# A nanobody against a Leucothrix ribosomal subunit interface protein

The target is a ribosomal subunit interface protein from Leucothrix, or possibly one domain of it. The site consists mainly of two helical stretches and the loops leading into them.

Target sequence: MQTTIHSNDFTLTDALENFIKQQVSQSMAKCSDKIESLKIRLKDVNDPKQVKECSVEVRLAHQAPIVVSKRSDNAYASIREAVSRASRTTLRRVKKRRVKKAGLQL

Starting nanobody: QVQLQESGGGLVEAGGSLRLSCLGSGLTSRLVLVGWFRQAPGKEREFVASIDWRGGGTNYADSVKGRFTISRDNAKNTVYLQMSSLKPEDTAVYYCAGLSLNLRDVWGQGTQVTVSS

Computed backbone of the complex, before any changes:
């Protein structure tokens, strides 16, 4: 699973990059074998400096990508929330596809 | 405005235990995350563990899961790393790092941990 991080409005230090990658690794563990790549984008979304946005794009083989965004007054919280939502959404899609392949109607 | 200072490093036998401490001073209310990193000779600095400064989230590198435990005592402005079942591969300089609300970081000076076989 390849992860790229883009930041328009934040300095991306080694510590920050490592914290993000570890959060991603832990949150995505159950579906990491289904993911080709992740793209994470960080930005300040307004003036003043109160709202931070994290967008996560999950690319899956032969499927439309999953895109989630979260906003918070705390940039770290926006990252945690976006990655958590992306993990749950990915797992739900993987489970739905497995049910379809098995011939079950749900 | 935030300073971090590590302590508790030293020499320990393989299989042994050691507790590192990270004391924060200054405007610690601005921290959101505190973590430990380590750097062995000739290697890049790597993540070890982190703990939310507000809230209960923890995170660990796979190489230390089940052996290391991170905890905090906000009344003492201190984060701890309890290391157990130490291996020679754990030999490194251990750094405490903190992240603020705007994702700026602060680093301690590091403490040496040496695990003898």
């Amino acid at each position: 699973m390849q992860t790229t991080i883009h930041s328009n409005d934040f300095t991306l230090t080694d510590a920050l990059e490592n914290f993000i990658k570890q959060q991603v690794s832990q949150s995505m563990a159950k579906c990491s074998d289904k993911i080709e790549s992740l793209k994470i984008r960080l930005k300040d979304v307004n003036d003043p400096k109160q709202v931070k946005e994290c967008s996560v794009e999950v690319r899956l083989a032969h499927q439309a990508p999953i895109v989630v965004s979260k906003r918070s007054d705390n940039a770290y919280a926006s990252i945690r929330e976006a990655v958590s939502r992306a993990s749950r959404t990915t797992l739900r899609r993987v489970k739905k596809r497995r049910v379809k392949k098995a011939g079950l109607q749900l | 405005q935030v300073q971090l200072q590590e302590s508790g490093g030293g020499l320990v036998e393989a299989g042994g235990s050691l507790r590192l401490s990270c004391l924060g001073s200054g405007l610690t209310s601005r921290l959101v995350l505190v973590g430990w990193f380590r750097q062995a000779p000739g290697k890049e600095r790597e993540f070890v563990a982190s703990i939310d400064w507000r809230g209960g989230g923890t995170n660990y590198a796979d190489s230390v899961k089940g052996r290391f435990t991170i905890s905090r005592d906000n009344a003492k402005n201190t984060v701890y790393l309890q290391m157990s079942s130490l291996k020679p591969e754990d030999t490194a300089v251990y750094y405490c790092a903190g992240l603020s609300l705007n994702l700026r970081d602060v680093w301690g000076q590091g403490t040496q941990v040496t695990v003898s076989s």

Both chains are numbered sequentially, with no antibody numbering scheme. All structures and changes in binding here are computational predictions, not measurements.

The target's first helix presents nonpolar A15, L16 and F19 among polar D14, N18, Q22, Q23 and Q26, with T13 in the preceding loop. The second offers A75, Y76 and R80, just after loop residue N74. Each mutant is built on, and compared with, the best design so far, called the incumbent.

## The CDR loops across both helices

The first mutant combines L99Q and D105Y in the binder's CDR3. L99 lies against target L16 and F19, while D105 hydrogen-bonds to target T13 and touches A15. Predicted affinity falls, and the starting design stays. The mutant has no reliable pose; a polar amide may suit the nonpolar patch poorly, but its effect cannot be separated from the tyrosine's.

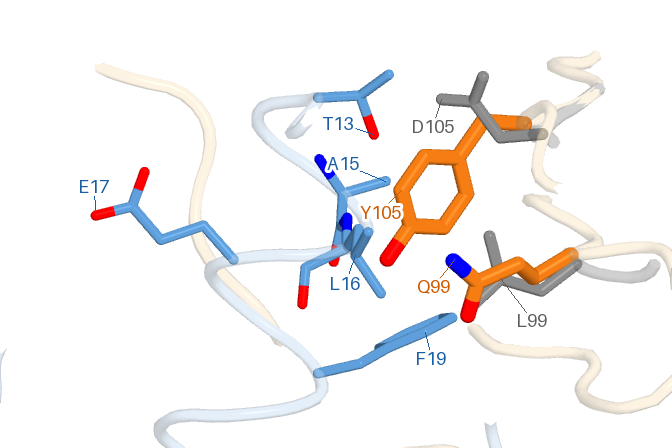
L99Q and D105Y overlaid on the earlier pose, with old side chains gray, new ones orange, and target T13, A15, L16 and F19 blue. Only one of the repeated predictions is pictured each time, with dashes for its possible hydrogen bonds; the text follows the consensus of the predictions, so the two can differ.

In CDR2, D52S replaces an aspartate that forms a salt bridge with target R80. The modelled interaction gets weaker, so D52 remains. Serine's contacts are uncertain, though it plausibly lacks the reach or charge that suits this spot.

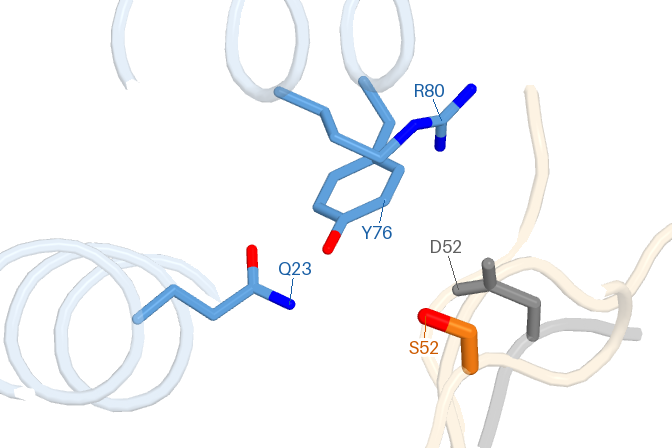
D52S beside target Q23, Y76 and R80.

L99K and L101I alter two binder leucines, the first resting on target L16 and F19, the second on N74. The pair brings a predicted loss and is dropped. No dependable placement emerges. Burying lysine's charge could be costly, but the isoleucine may also contribute.

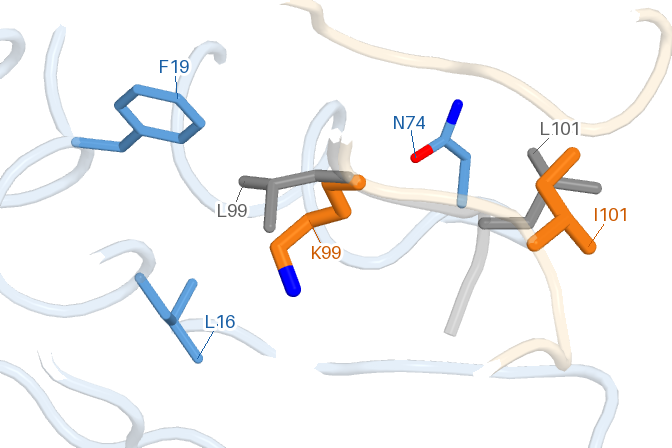
L99K and L101I overlaid on the earlier pose, near target L16, F19 and N74.

D52Y puts an aromatic ring in place of the carboxylate paired with target R80. It is predicted to destabilize the complex and is discarded. The ring's position is unresolved, but losses with both a small and a large neutral residue suggest a preference for aspartate itself.

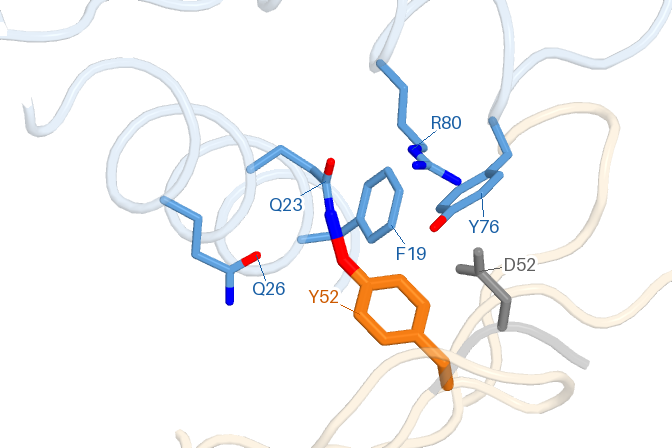
D52Y among target F19, Q23, Y76 and R80.

L33Y changes a CDR1 leucine touching target F19 and Y76, while N59D changes a CDR2 asparagine touching Q22 and Q26. Predicted affinity drops, and neither is kept. Without a trustworthy structure, the added bulk and the added charge both remain possible causes.

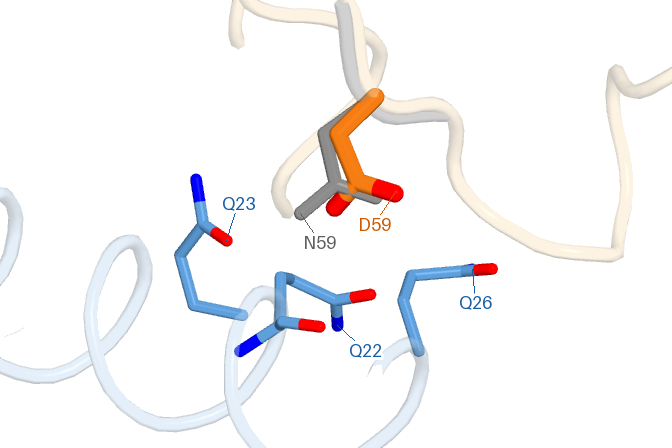
N59D overlaid on the earlier pose, near target Q22, Q23 and Q26.

L103I comes with D105Q. Binder L103 nestles among target F10, L16, A75 and Y76, and D105 bonds to T13. The result is a predicted loss, leaving the starting design in place. The new arrangement is unclear; altered branching at 103 or removal of the carboxylate at 105 could be responsible.

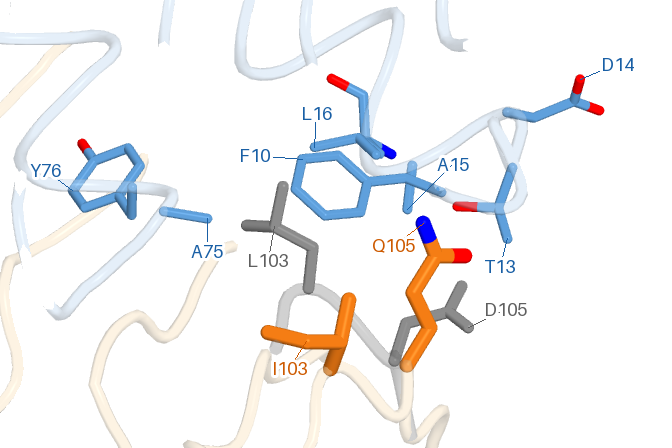
L103I and D105Q overlaid on the earlier pose, near target F10, T13, L16 and Y76.

## Around target Y76 and R80

R54I and G55S replace two CDR2 residues that have no consistent contact with the target. Predicted affinity rises, and this mutant becomes the incumbent. I54 rests against target Y76, while S55 grazes Y76 and R80.

The binder also shifts. Its framework residues F37 and R45 reach target D14, R45 through a salt bridge, and its D52 gains a hydrogen bond to Y76. Binder L33 leaves Y76, and F37 and F47 leave F19. Nonpolar cover for the Y76 ring is a plausible benefit, but neither substitution can be credited alone.

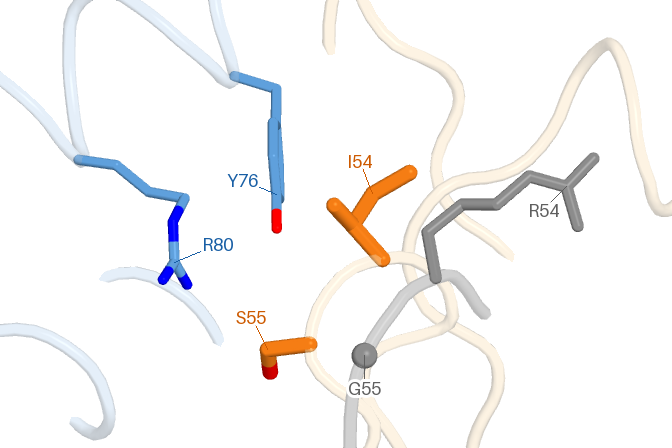
R54I and G55S near target Y76 and R80, with the old binder overlaid on the new pose.

L103M exchanges a leucine now surrounded by target L16, A75, Y76 and I79. The modelled interaction gets much weaker, and leucine stays. Methionine cannot be placed with confidence. Since it is also nonpolar, hydrophobicity alone seems insufficient here.

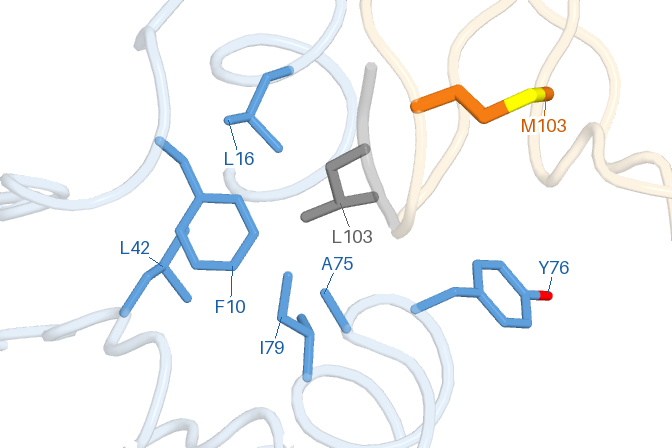
L103M overlaid on the earlier pose, near target L16, A75, Y76 and I79.

D52E and D105Y replace two binder aspartates, one engaging target Y76 and R80, the other T13. A large predicted loss follows, so both aspartates remain. No clear pose is available. Glutamate keeps the charge but may overreach, while tyrosine may crowd the T13 loop.

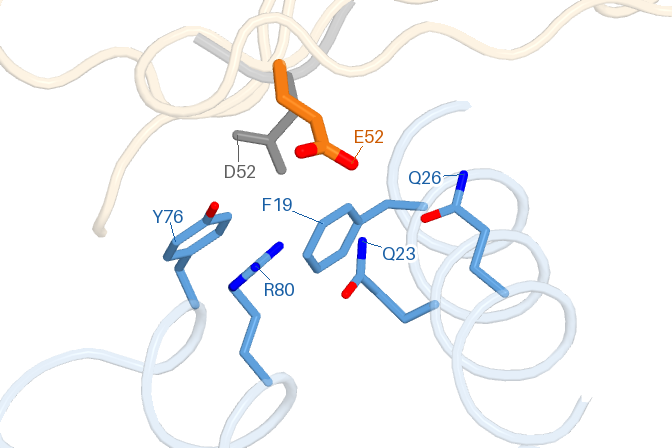
D52E overlaid on the earlier pose, near target Q23, Y76 and R80.

## The first helix and the neighboring loops

L33R replaces a leucine whose remaining partner is target F19. Predicted affinity falls sharply, and the incumbent holds. The arginine's contacts are unknown, but a likely cost is stripping water from its charge beside a largely nonpolar surface.

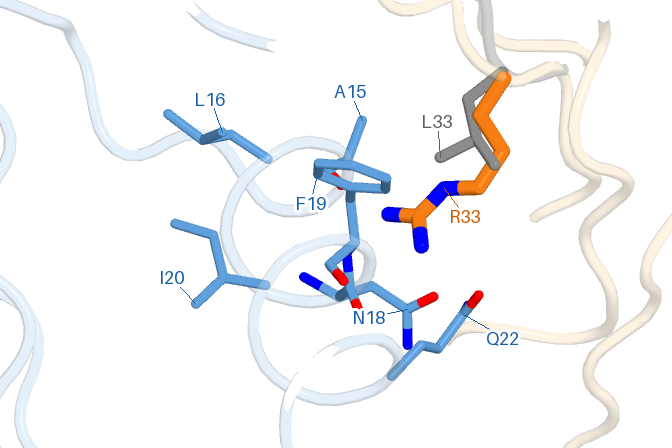
L33R overlaid on the earlier pose, near target A15, N18, F19 and Q22.

S55Q and N59H change a serine skimming target Y76 and R80 and an asparagine lying against Q22. Predicted affinity is about the same, and the pair is not adopted. Q55 meets R80, and H59 touches Q22 and hydrogen-bonds to Q26. Binder D52, however, loses its R80 salt bridge and its packing against Y76, so gains and losses may cancel.

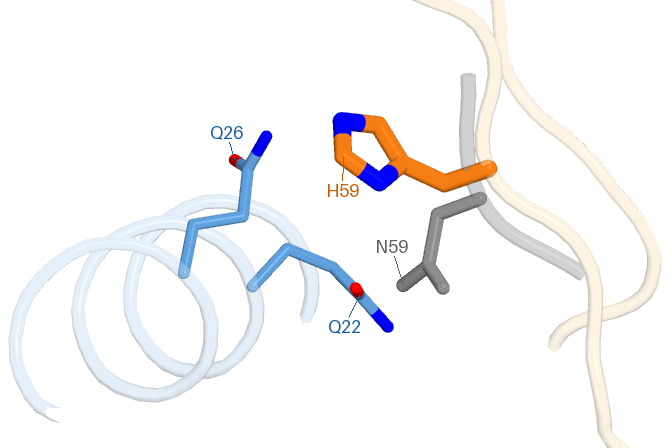
N59H beside target Q22 and Q26.

D105S shortens the side chain that touches and hydrogen-bonds to target T13. It is predicted to destabilize the complex greatly and is set aside. Although the geometry is uncertain, this single substitution suggests that a short hydroxyl cannot stand in for the carboxylate.

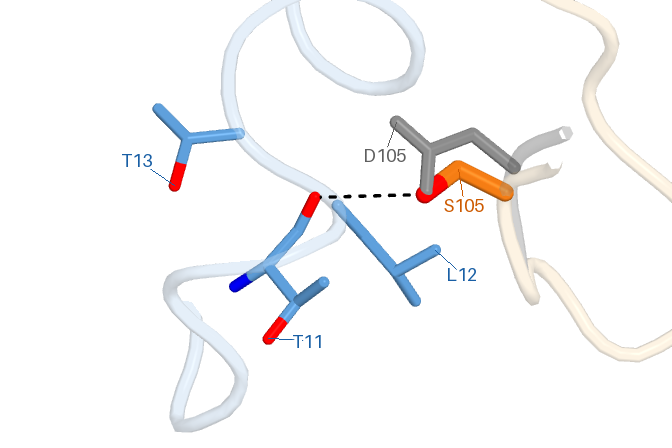
D105S beside target T11, L12 and T13.

L101I and N102M alter adjacent CDR3 residues. L101 contacts target N74 and Y76 and makes backbone-to-backbone hydrogen bonds with A75 and Y76; N102 touches K52 and N74 and bonds to the A75 backbone. The modelled interaction weakens, and neither is retained. There is no reliable structure, but branching near the backbone or loss of the amide could disturb these bonds.

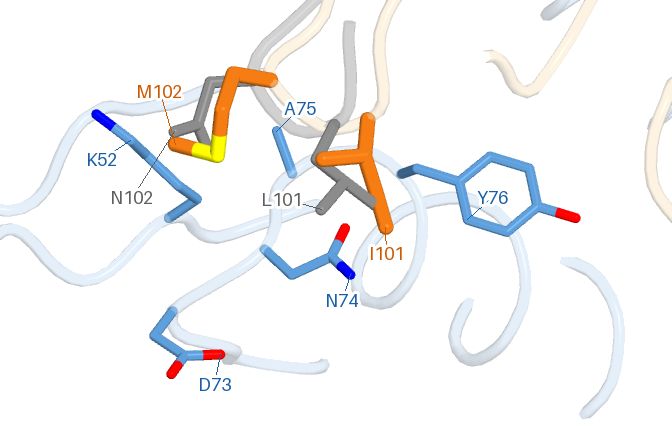
L101I and N102M near target K52, N74, A75 and Y76.

L33W puts tryptophan in place of the leucine against target F19. The predicted gain is large, and W33 joins I54 and S55 in the incumbent. Its ring spans target A15, N18 and F19 and hydrogen-bonds to Q22. Elsewhere, binder D52 bonds to Q23, the T58 backbone bonds to Q26, and L103 reaches F19.

Indole probably suits this mixed surface because it combines a broad nonpolar face with an uncharged hydrogen-bond donor. Tyrosine shares some of that chemistry, but its earlier loss comes with N59D and before the pose shift.

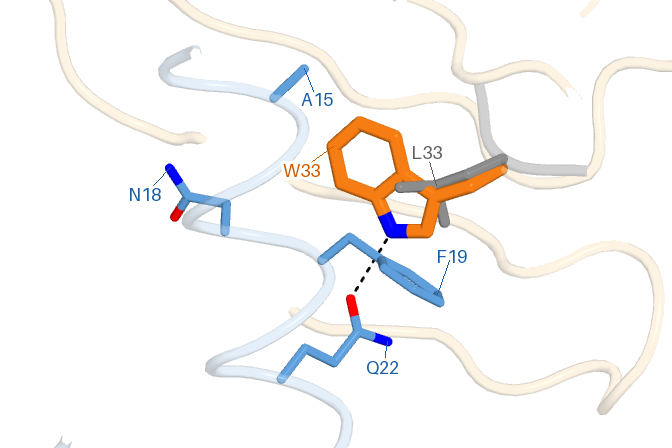
L33W against target A15, N18, F19 and Q22.

## CDR2 beside target Q22 and Q26

T58S removes a methyl group from a binder residue whose backbone bonds to target Q26. The modelled interaction is essentially unchanged, and T58 stays. S58 only brushes Q26, suggesting that neither the methyl nor that bond is decisive.

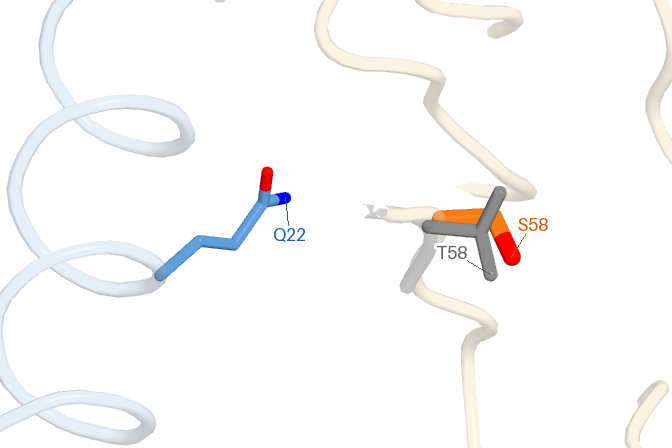
T58S with target Q22.

T58V and N59Y change that same threonine, bonded to target Q26, and the asparagine touching Q22. Together they are predicted to stabilize the complex, and both are carried forward. V58 preserves the backbone bond, while Y59 extends over target K21, Q22 and S25. Wider coverage of the helix may explain the gain, though valine's share is not isolated.

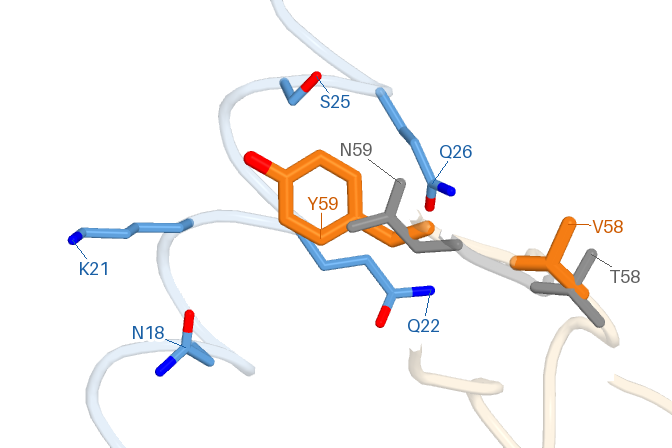
T58V and N59Y near target K21, Q22, S25 and Q26.

## CDR3 and CDR2 around target Y76

L103E and D105E replace the leucine contacting target L16, F19, A75 and Y76 and the aspartate bonded to T13. Predicted affinity holds roughly level, and the incumbent stays. E105 keeps the T13 bond, but E103 merely grazes Y76. Binder D52 and I54 lose contact with Y76, while L99 gains it, and I54 and the V32 backbone engage R80. This rearrangement may compensate, although the contacts do not explain why glutamate is tolerated here when methionine is so costly in an earlier incumbent.

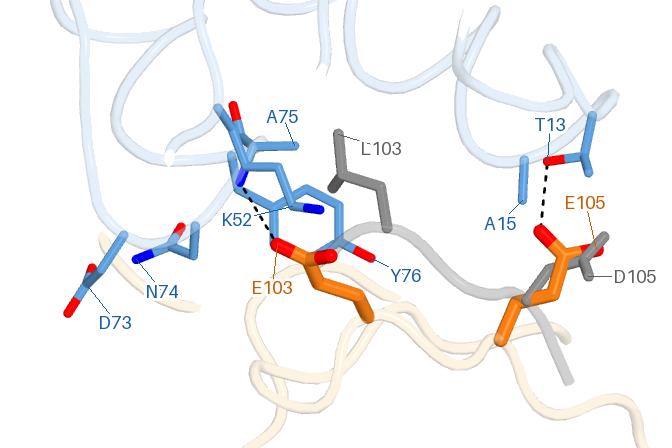
L103E and D105E near target T13, A15, A75 and Y76.

S55T adds a methyl group to the serine at the fringe of target Y76 and R80. There is no appreciable predicted change, so S55 is kept. T55 makes similarly glancing contact, and binder D52 loses its salt bridge to R80, which suggests that the bridge is dispensable in this setting.

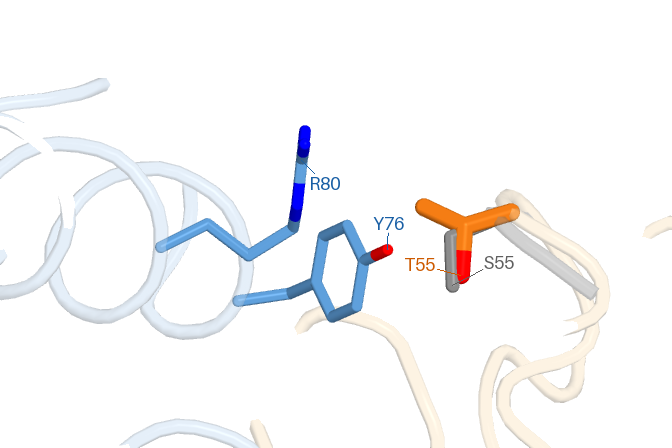
S55T beside target Y76 and R80.

## The whole interface

The best design overall carries L33W, R54I, G55S, T58V and N59Y. Its modelled interface is confident, and its predicted gain over the start is large.

Final nanobody: QVQLQESGGGLVEAGGSLRLSCLGSGLTSRLVWVGWFRQAPGKEREFVASIDWISGGVYYADSVKGRFTISRDNAKNTVYLQMSSLKPEDTAVYYCAGLSLNLRDVWGQGTQVTVSS

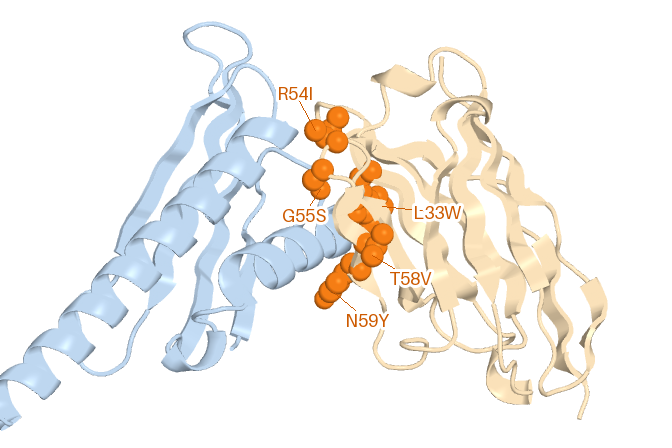
The final complex, with the target pale blue, the binder pale orange and side chains that differ from the start as orange spheres.

The predictions favor broad aromatic coverage of the target's first helix: tryptophan at binder position 33 over A15, N18 and F19, and tyrosine at 59, alongside V58, over K21 to S25. They also favor nonpolar contact around target L16, F19 and Y76, supplied by binder L99, L101, L103 and I54, the last introduced together with S55.

Among the binder's polar positions, they favor aspartate at 52, facing target Q23, Y76 and R80, although the salt bridge alone does not account for that preference. Position 105 appears to want a carboxylate for target T13, while 55 and 58 tolerate modest variation.

The substitutions most clearly to avoid are arginine at 33, serine or tyrosine at 52, methionine at 103 and serine at 105. Polar residues at 99 and isoleucine at 101 or 103 also look unfavorable, but that evidence comes only from paired substitutions.